The target is a co-chaperone DjlA N-terminal domain-containing protein from a Verrucomicrobiota bacterium.

Target sequence: MPSLIKKLFGKSDASAQKDGLTQPQREAIVDLLSYCMYADNFVFLAENRFITDTVAKFDWDPKIPFDQFSVRSIANARNATESQVYRDQFLASIRDRLDTAAVKGQALELCHELFLADGARSEEEDAMLQNLRKLLE

Starting nanobody, numbered sequentially along its chain: EVQLLESGGGEVQPGGSLRLSCAASGFTVSSYQMSWYRQAPGKQREWVSVILGDGSTGYAESVKGRFTISRDNAKNTLYLQMSSLRAEDTAVYYCAKGDPARFGFYDYWGQGTLVTVKP

This is the structural model for those sequences.
Amino acid sequence: MPSLIKKLFGKSDASAQKDGLTQPQREAIVDLLSYCMYADNFVFLAENRFITDTVAKFDWDPKIPFDQFSVRSIANARNATESQVYRDQFLASIRDRLDTAAVKGQALELCHELFLADGARSEEEDAMLQNLRKLLE
Amino acid sequence: EVQLLESGGGEVQPGGSLRLSCAASGFTVSSYQMSWYRQAPGKQREWVSVILGDGSTGYAESVKGRFTISRDNAKNTLYLQMSSLRAEDTAVYYCAKGDPARFGFYDYWGQGTLVTVKP
Repeated sequence: MPSLIKKLFGKSDASAQKDGLTQPQREAIVDLLSYCMYADNFVFLAENRFITDTVAKFDWDPKIPFDQFSVRSIANARNATESQVYRDQFLASIRDRLDTAAVKGQALELCHELFLADGARSEEEDAMLQNLRKLLE
Repeated sequence: EVQLLESGGGEVQPGGSLRLSCAASGFTVSSYQMSWYRQAPGKQREWVSVILGDGSTGYAESVKGRFTISRDNAKNTLYLQMSSLRAEDTAVYYCAKGDPARFGFYDYWGQGTLVTVKP
């Protein structure tokens, strides 16, 4: 069975985008995964590895060093726990950059897989997935 | 050309107040998210406060109730009113202009103004 990741990383066209994504879409996926991981107060090694493994399969724009982007993405996720105004704007920015039904579905599946990376899902993680589905609809 | 120039830093006693200013040129402050950040010696730069284009404001937990972000559209200037200052508020304070493509990312920064809260 082909994995969702293989479907997401199908051959890119003349733009050399082998993952079928734009850079804003890749950044929004990373932002959403950071939100999912850091907004619930715990960072587990399996979840962190899942994010780095996911990004390793992206055709990431080399002009935007991932390590630098990731630090800012994590900081945004943490700021979102401190301020409702920040959280609402961060999530709206993520939603707007996930601008096709296909990429919204891919992002939700990656969030689902992230939560499974540390074993059994909690009621809090299930509630978060439900809220993210409503955000992205 | 975008420029941000902070001022108003200085030395203050614990419990004291300061108002920081960030004079902006080359863009309209009210059209962008604008933030204050700070960096204590040997530490990572940390977010302090944001004001959005619509005027909504947000604050880090460590400064809630003590700091107020605002702007004056006629002067194209961002402010941070700081009160009830503590030793841990000692830092260089920076204003930053939001990147319209990436929320929470900032494409221009000022040079900073030093705030020292004496023990």

Every structure and binding outcome described here comes from computational prediction, with nothing measured in the lab.

## Trial 1: Y106R

With Y106R, in the binder's CDR3 loop, the predicted interaction is greatly weakened relative to the starting design. The tyrosine only grazes target Y86, yet the arginine variant cannot be placed reliably on the target. A long, charged side chain may be unwelcome here. The starting design remains the template, the best design so far and the base for the next swap.

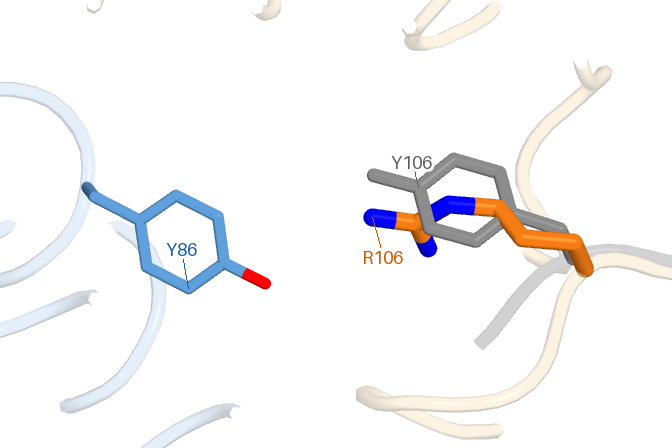
Y106R laid onto the template's pose, with the old side chain gray, the new one orange and target Y86 blue. The close-ups each come from a single predicted structure, whose polar contacts are dashed; some don't hold up in repeat predictions, and the text doesn't count them.

## Trial 2: G104Y

According to the structural model, G104Y in CDR3 sharply decreases binding. The glycine sits lightly against target N76 and Y86, and with tyrosine no convincing complex forms. There is probably too little room for a ring.

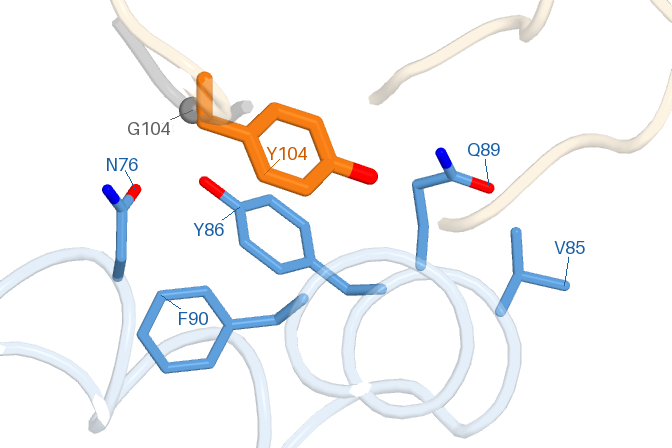
G104Y with target N76, V85, Y86, Q89 and F90.

## Trial 3: R102G

The prediction for R102G, also in CDR3, is severely impaired binding. The arginine forms a salt bridge with target E27. Glycine removes that charge pairing and may loosen the loop, which could explain why the binder's position becomes uncertain.

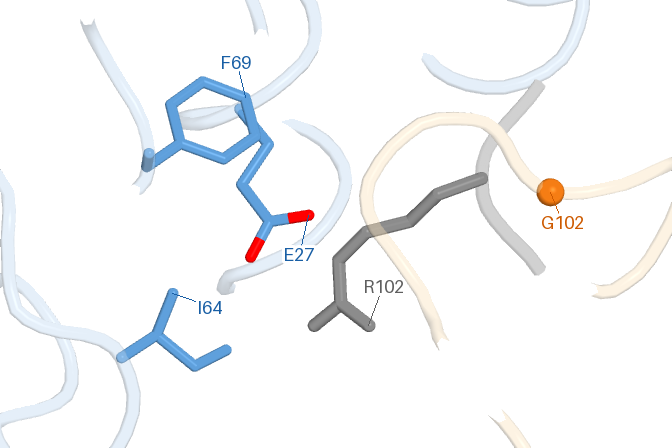
R102G with target E27, I64 and F69.

## Trial 4: R102Y

The binder with R102Y should bind far less avidly than the template. Tyrosine offers bulk and a hydroxyl but no positive charge for target E27, and no dependable binding mode emerges. Filling the space is apparently not enough.

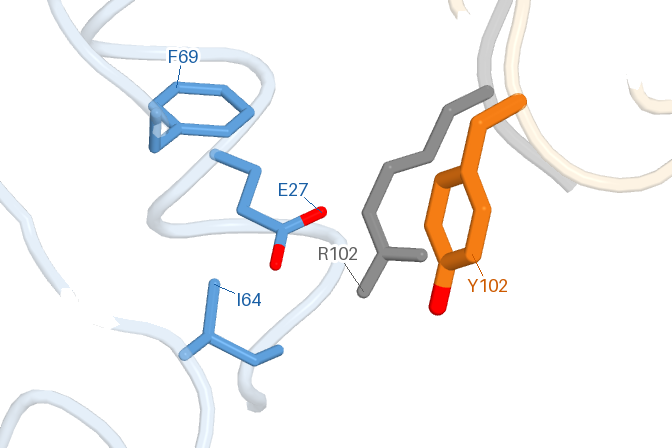
R102Y with target E27, I64 and F69.

## Trial 5: G58L

Under G58L, in CDR2, predicted affinity goes down. Where glycine just brushes target S83, leucine rests against target N79, E82 and S83, and binder L52 gains contact with target Y86.

However, the binder's framework pays a price: W47 loses its packing against target N79 and Y86, and E61 loses its backbone hydrogen bond to target E82. The leucine seems to make its contacts by displacing more useful ones.

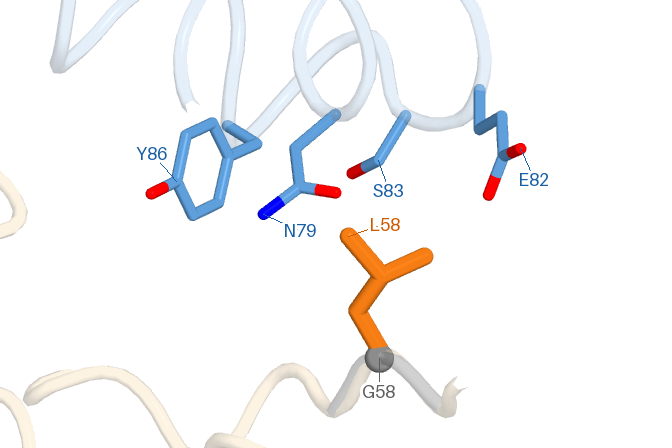
G58L with target N79, E82, S83 and Y86, the old binder laid onto the new pose.

## Trial 6: G104H

In the G104H variant, the modelled interaction is much weaker. Glycine's light contact with target N76 and Y86 gives way to an uncertain complex. Histidine is smaller than tyrosine but fares similarly, suggesting that the loop needs glycine's compactness or its backbone freedom.

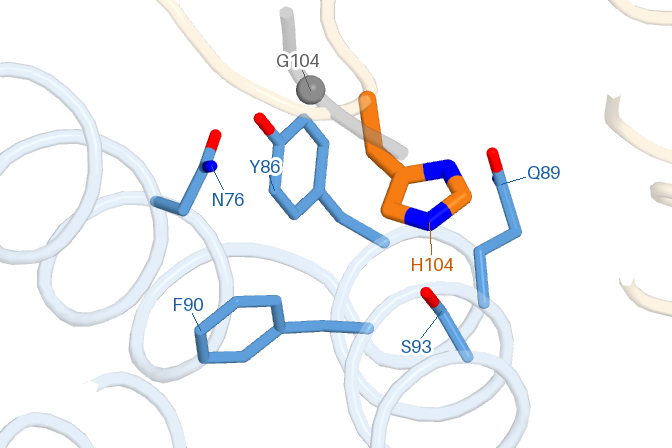
G104H with target N76, Y86, Q89, F90 and S93.

## Trial 7: R102L

The model indicates that R102L greatly decreases binding. Leucine can mimic the greasy stem of arginine but cannot form its salt bridge to target E27, and the variant finds no clear seat. Again, the charged tip looks important.

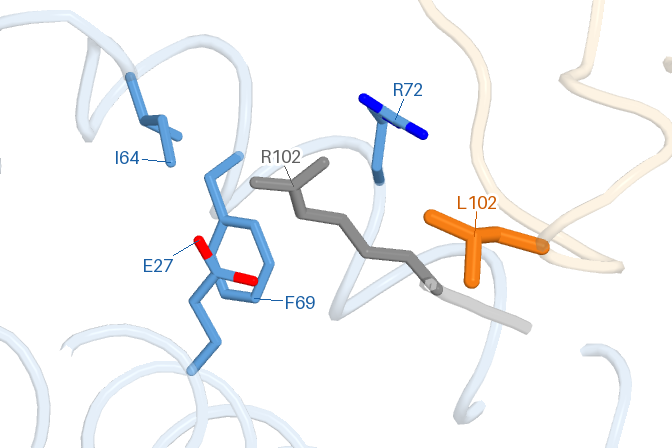
R102L with target E27, I64, F69 and R72.

## Trial 8: Y106A

For Y106A, the model reports improved binding. The tyrosine barely reaches target Y86, and alanine makes no consistent target contact, so direct contacts don't explain the gain. Given the arginine result, a small, neutral residue may help CDR3 settle. Y106A joins the template.

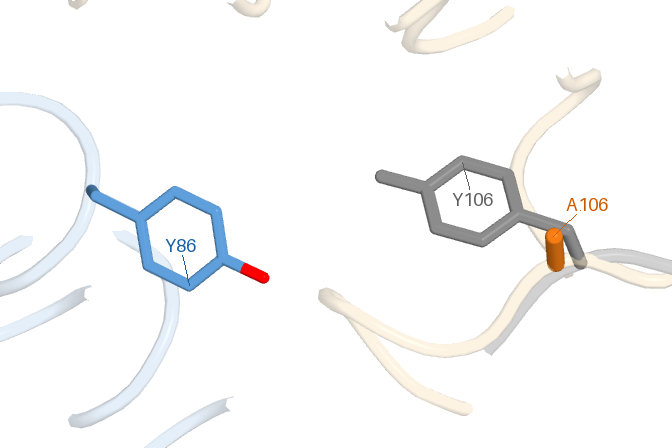
Y106A with target Y86.

## Trial 9: S56L

With S56L in CDR2, the binder is expected to hold the target far less tightly than the new template does. Serine only skims target V85. Leucine could in principle pair well with valine, but the variant has no trustworthy placement, perhaps because this part of the loop needs something small or polar.

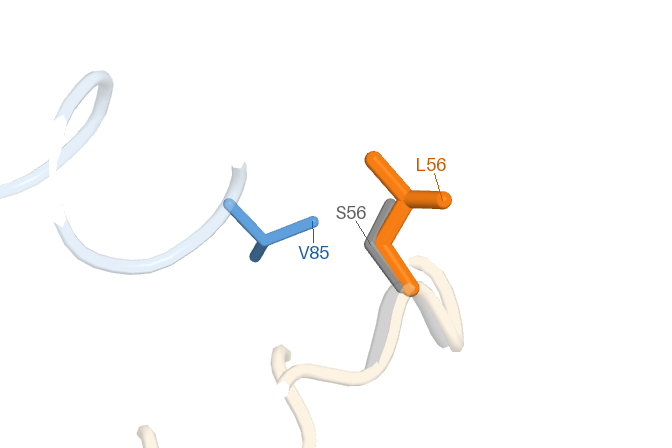
S56L laid onto the template's pose, with target V85.

## Trial 10: R102Y with A106

Under R102Y, now on the template carrying A106, computed affinity drops steeply. The salt bridge to target E27 is removed, and the complex is again poorly defined. Alanine at binder position 106 does not appear to make the arginine dispensable.

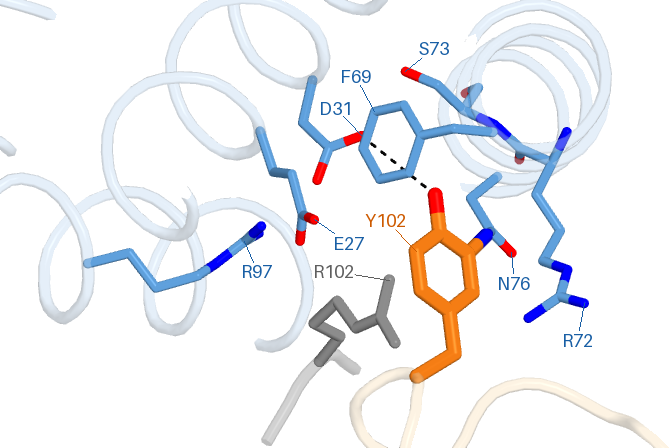
R102Y with target E27, D31, F69, R72, S73, N76 and R97.

## Trial 11: G58S

In the G58S variant, the predicted interaction is greatly weakened. Glycine lightly touches target S83 and V85 in the template, while serine leaves the binder without a reliable position. Since both a small polar residue and a larger hydrophobic one lose ground, this spot may favor having no side chain.

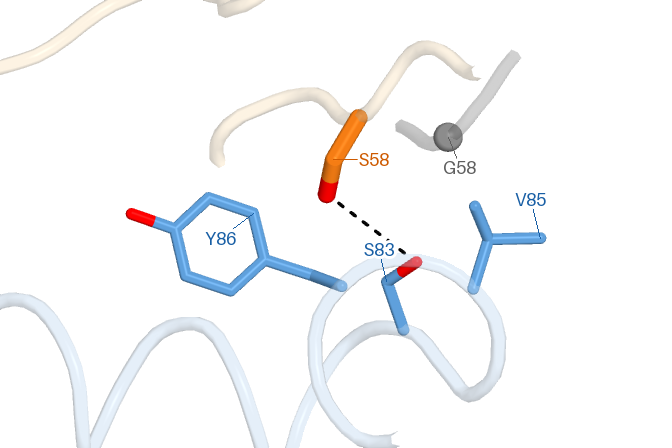
G58S with target S83, V85 and Y86.

## Trial 12: Y59R

According to the model, Y59R in CDR2 strongly decreases binding. Tyrosine makes only glancing contact with target E82 and S83. Arginine hydrogen bonds to target N79 through both backbone and side chain, and binder F103 gains packing against target S93.

Meanwhile, target E82 loses its packing with binder E61 and the hydrogen bond its backbone receives from binder K64. As with G58L, the new contacts seem a poor trade for the framework's grip.

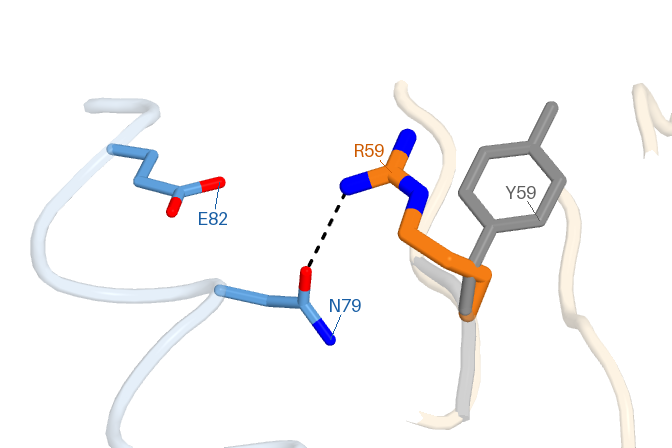
Y59R with target N79 and E82, the old binder laid onto the new pose.

## Trial 13: L52I

The computed result for L52I, in CDR2, is badly impaired binding. Leucine nestles against target V85 and Q89, whereas the isoleucine variant yields no credible complex. The two residues are equal in size, but isoleucine branches closer to the backbone, so shape probably matters here.

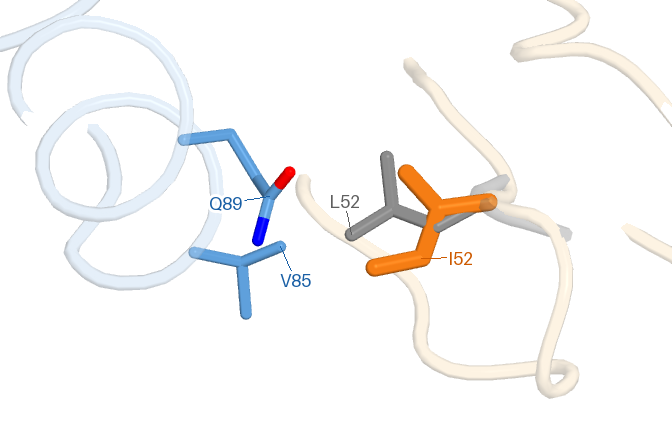
L52I laid onto the template's pose, with target V85 and Q89.

## Trial 14: F105Y

The binder with F105Y, in CDR3, should bind more avidly than the template. Phenylalanine lies against target F69 and R72. Tyrosine keeps those contacts and adds both packing and a hydrogen bond with target D31, whose carboxylate is a natural partner for a hydroxyl.

Nearby, binder R102 now leans on target R97, and binder F103 gains a backbone hydrogen bond to target S93. The benefit plausibly comes from reaching a polar partner while preserving the ring's fit. F105Y joins the template.

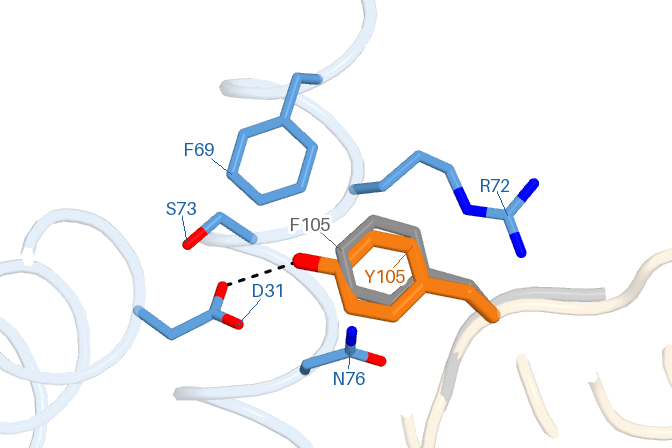
F105Y with target D31, F69, R72, S73 and N76.

## Trial 15: G53K

Under G53K, in CDR2, predicted affinity falls sharply. Neither glycine nor lysine makes lasting contact with the target, so the contacts offer no explanation. An effect on the loop's shape is one possibility.

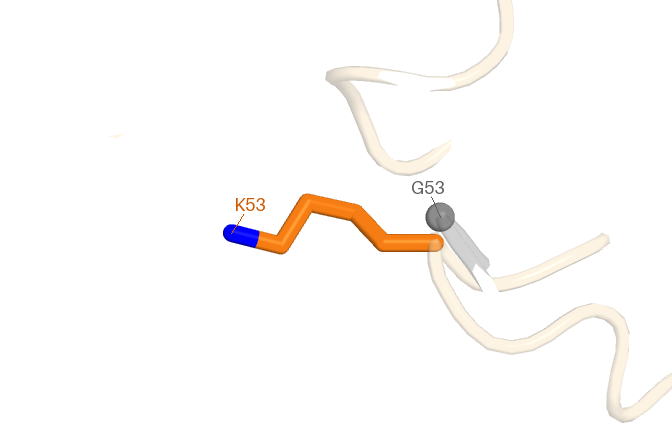
G53K, with no target residue close enough to draw.

## Trial 16: R102W

In the R102W variant, the modelled interaction is far weaker. The template's arginine pairs with target E27 and rests against target R97, while the tryptophan variant cannot be positioned with confidence. Like glycine, tyrosine and leucine, tryptophan lacks the positive charge this site seems to need.

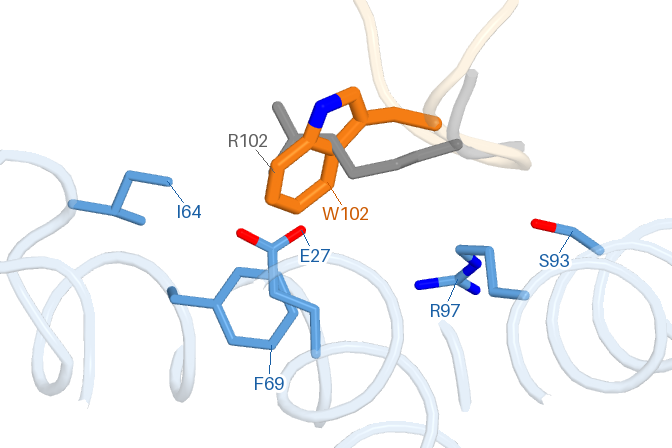
R102W laid onto the template's pose, with target E27, I64, F69, S93 and R97.

## The final design

The best design in the series carries Y106A and F105Y, and is predicted to bind far better than the starting nanobody.

Final sequence: EVQLLESGGGEVQPGGSLRLSCAASGFTVSSYQMSWYRQAPGKQREWVSVILGDGSTGYAESVKGRFTISRDNAKNTLYLQMSSLRAEDTAVYYCAKGDPARFGYADYWGQGTLVTVKP

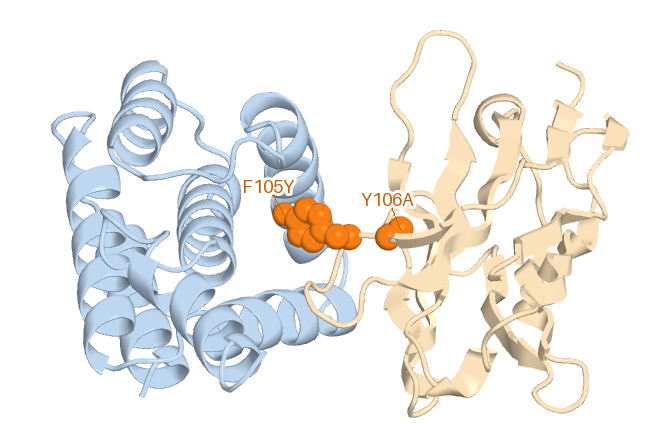
The whole final complex, with the target pale blue, the binder pale orange and the side chains changed by F105Y and Y106A as orange spheres.

## What this target wants

The predictions favor a binder that meets this mostly helical surface with charge and aromatic rings from CDR3. Position 102 wants arginine, paired with target E27. Binder F103 lies against target Y86, Q89 and F90, and its backbone bonds to target S93. Position 104 does best as glycine, which in the final design makes a backbone hydrogen bond to target N76. Tyrosine at 105 combines packing against target F69 and R72 with a hydrogen bond to target D31, while small, neutral alanine is preferred at 106.

In CDR2, the models favor leucine at 52 against target V85 and Q89, along with the binder's existing G53, S56, G58 and Y59. The framework carries part of the interface too, although it is never varied directly: binder W47 covers target N79, S83 and Y86, and binder E61 and K64 hold target E82.

The predictions argue against removing the charge at binder position 102, giving side chains to the glycines at 53, 58 and 104, or assuming that a conservative swap like L52I is harmless. They also disfavor new contacts that come at the expense of the framework's hold around target E82.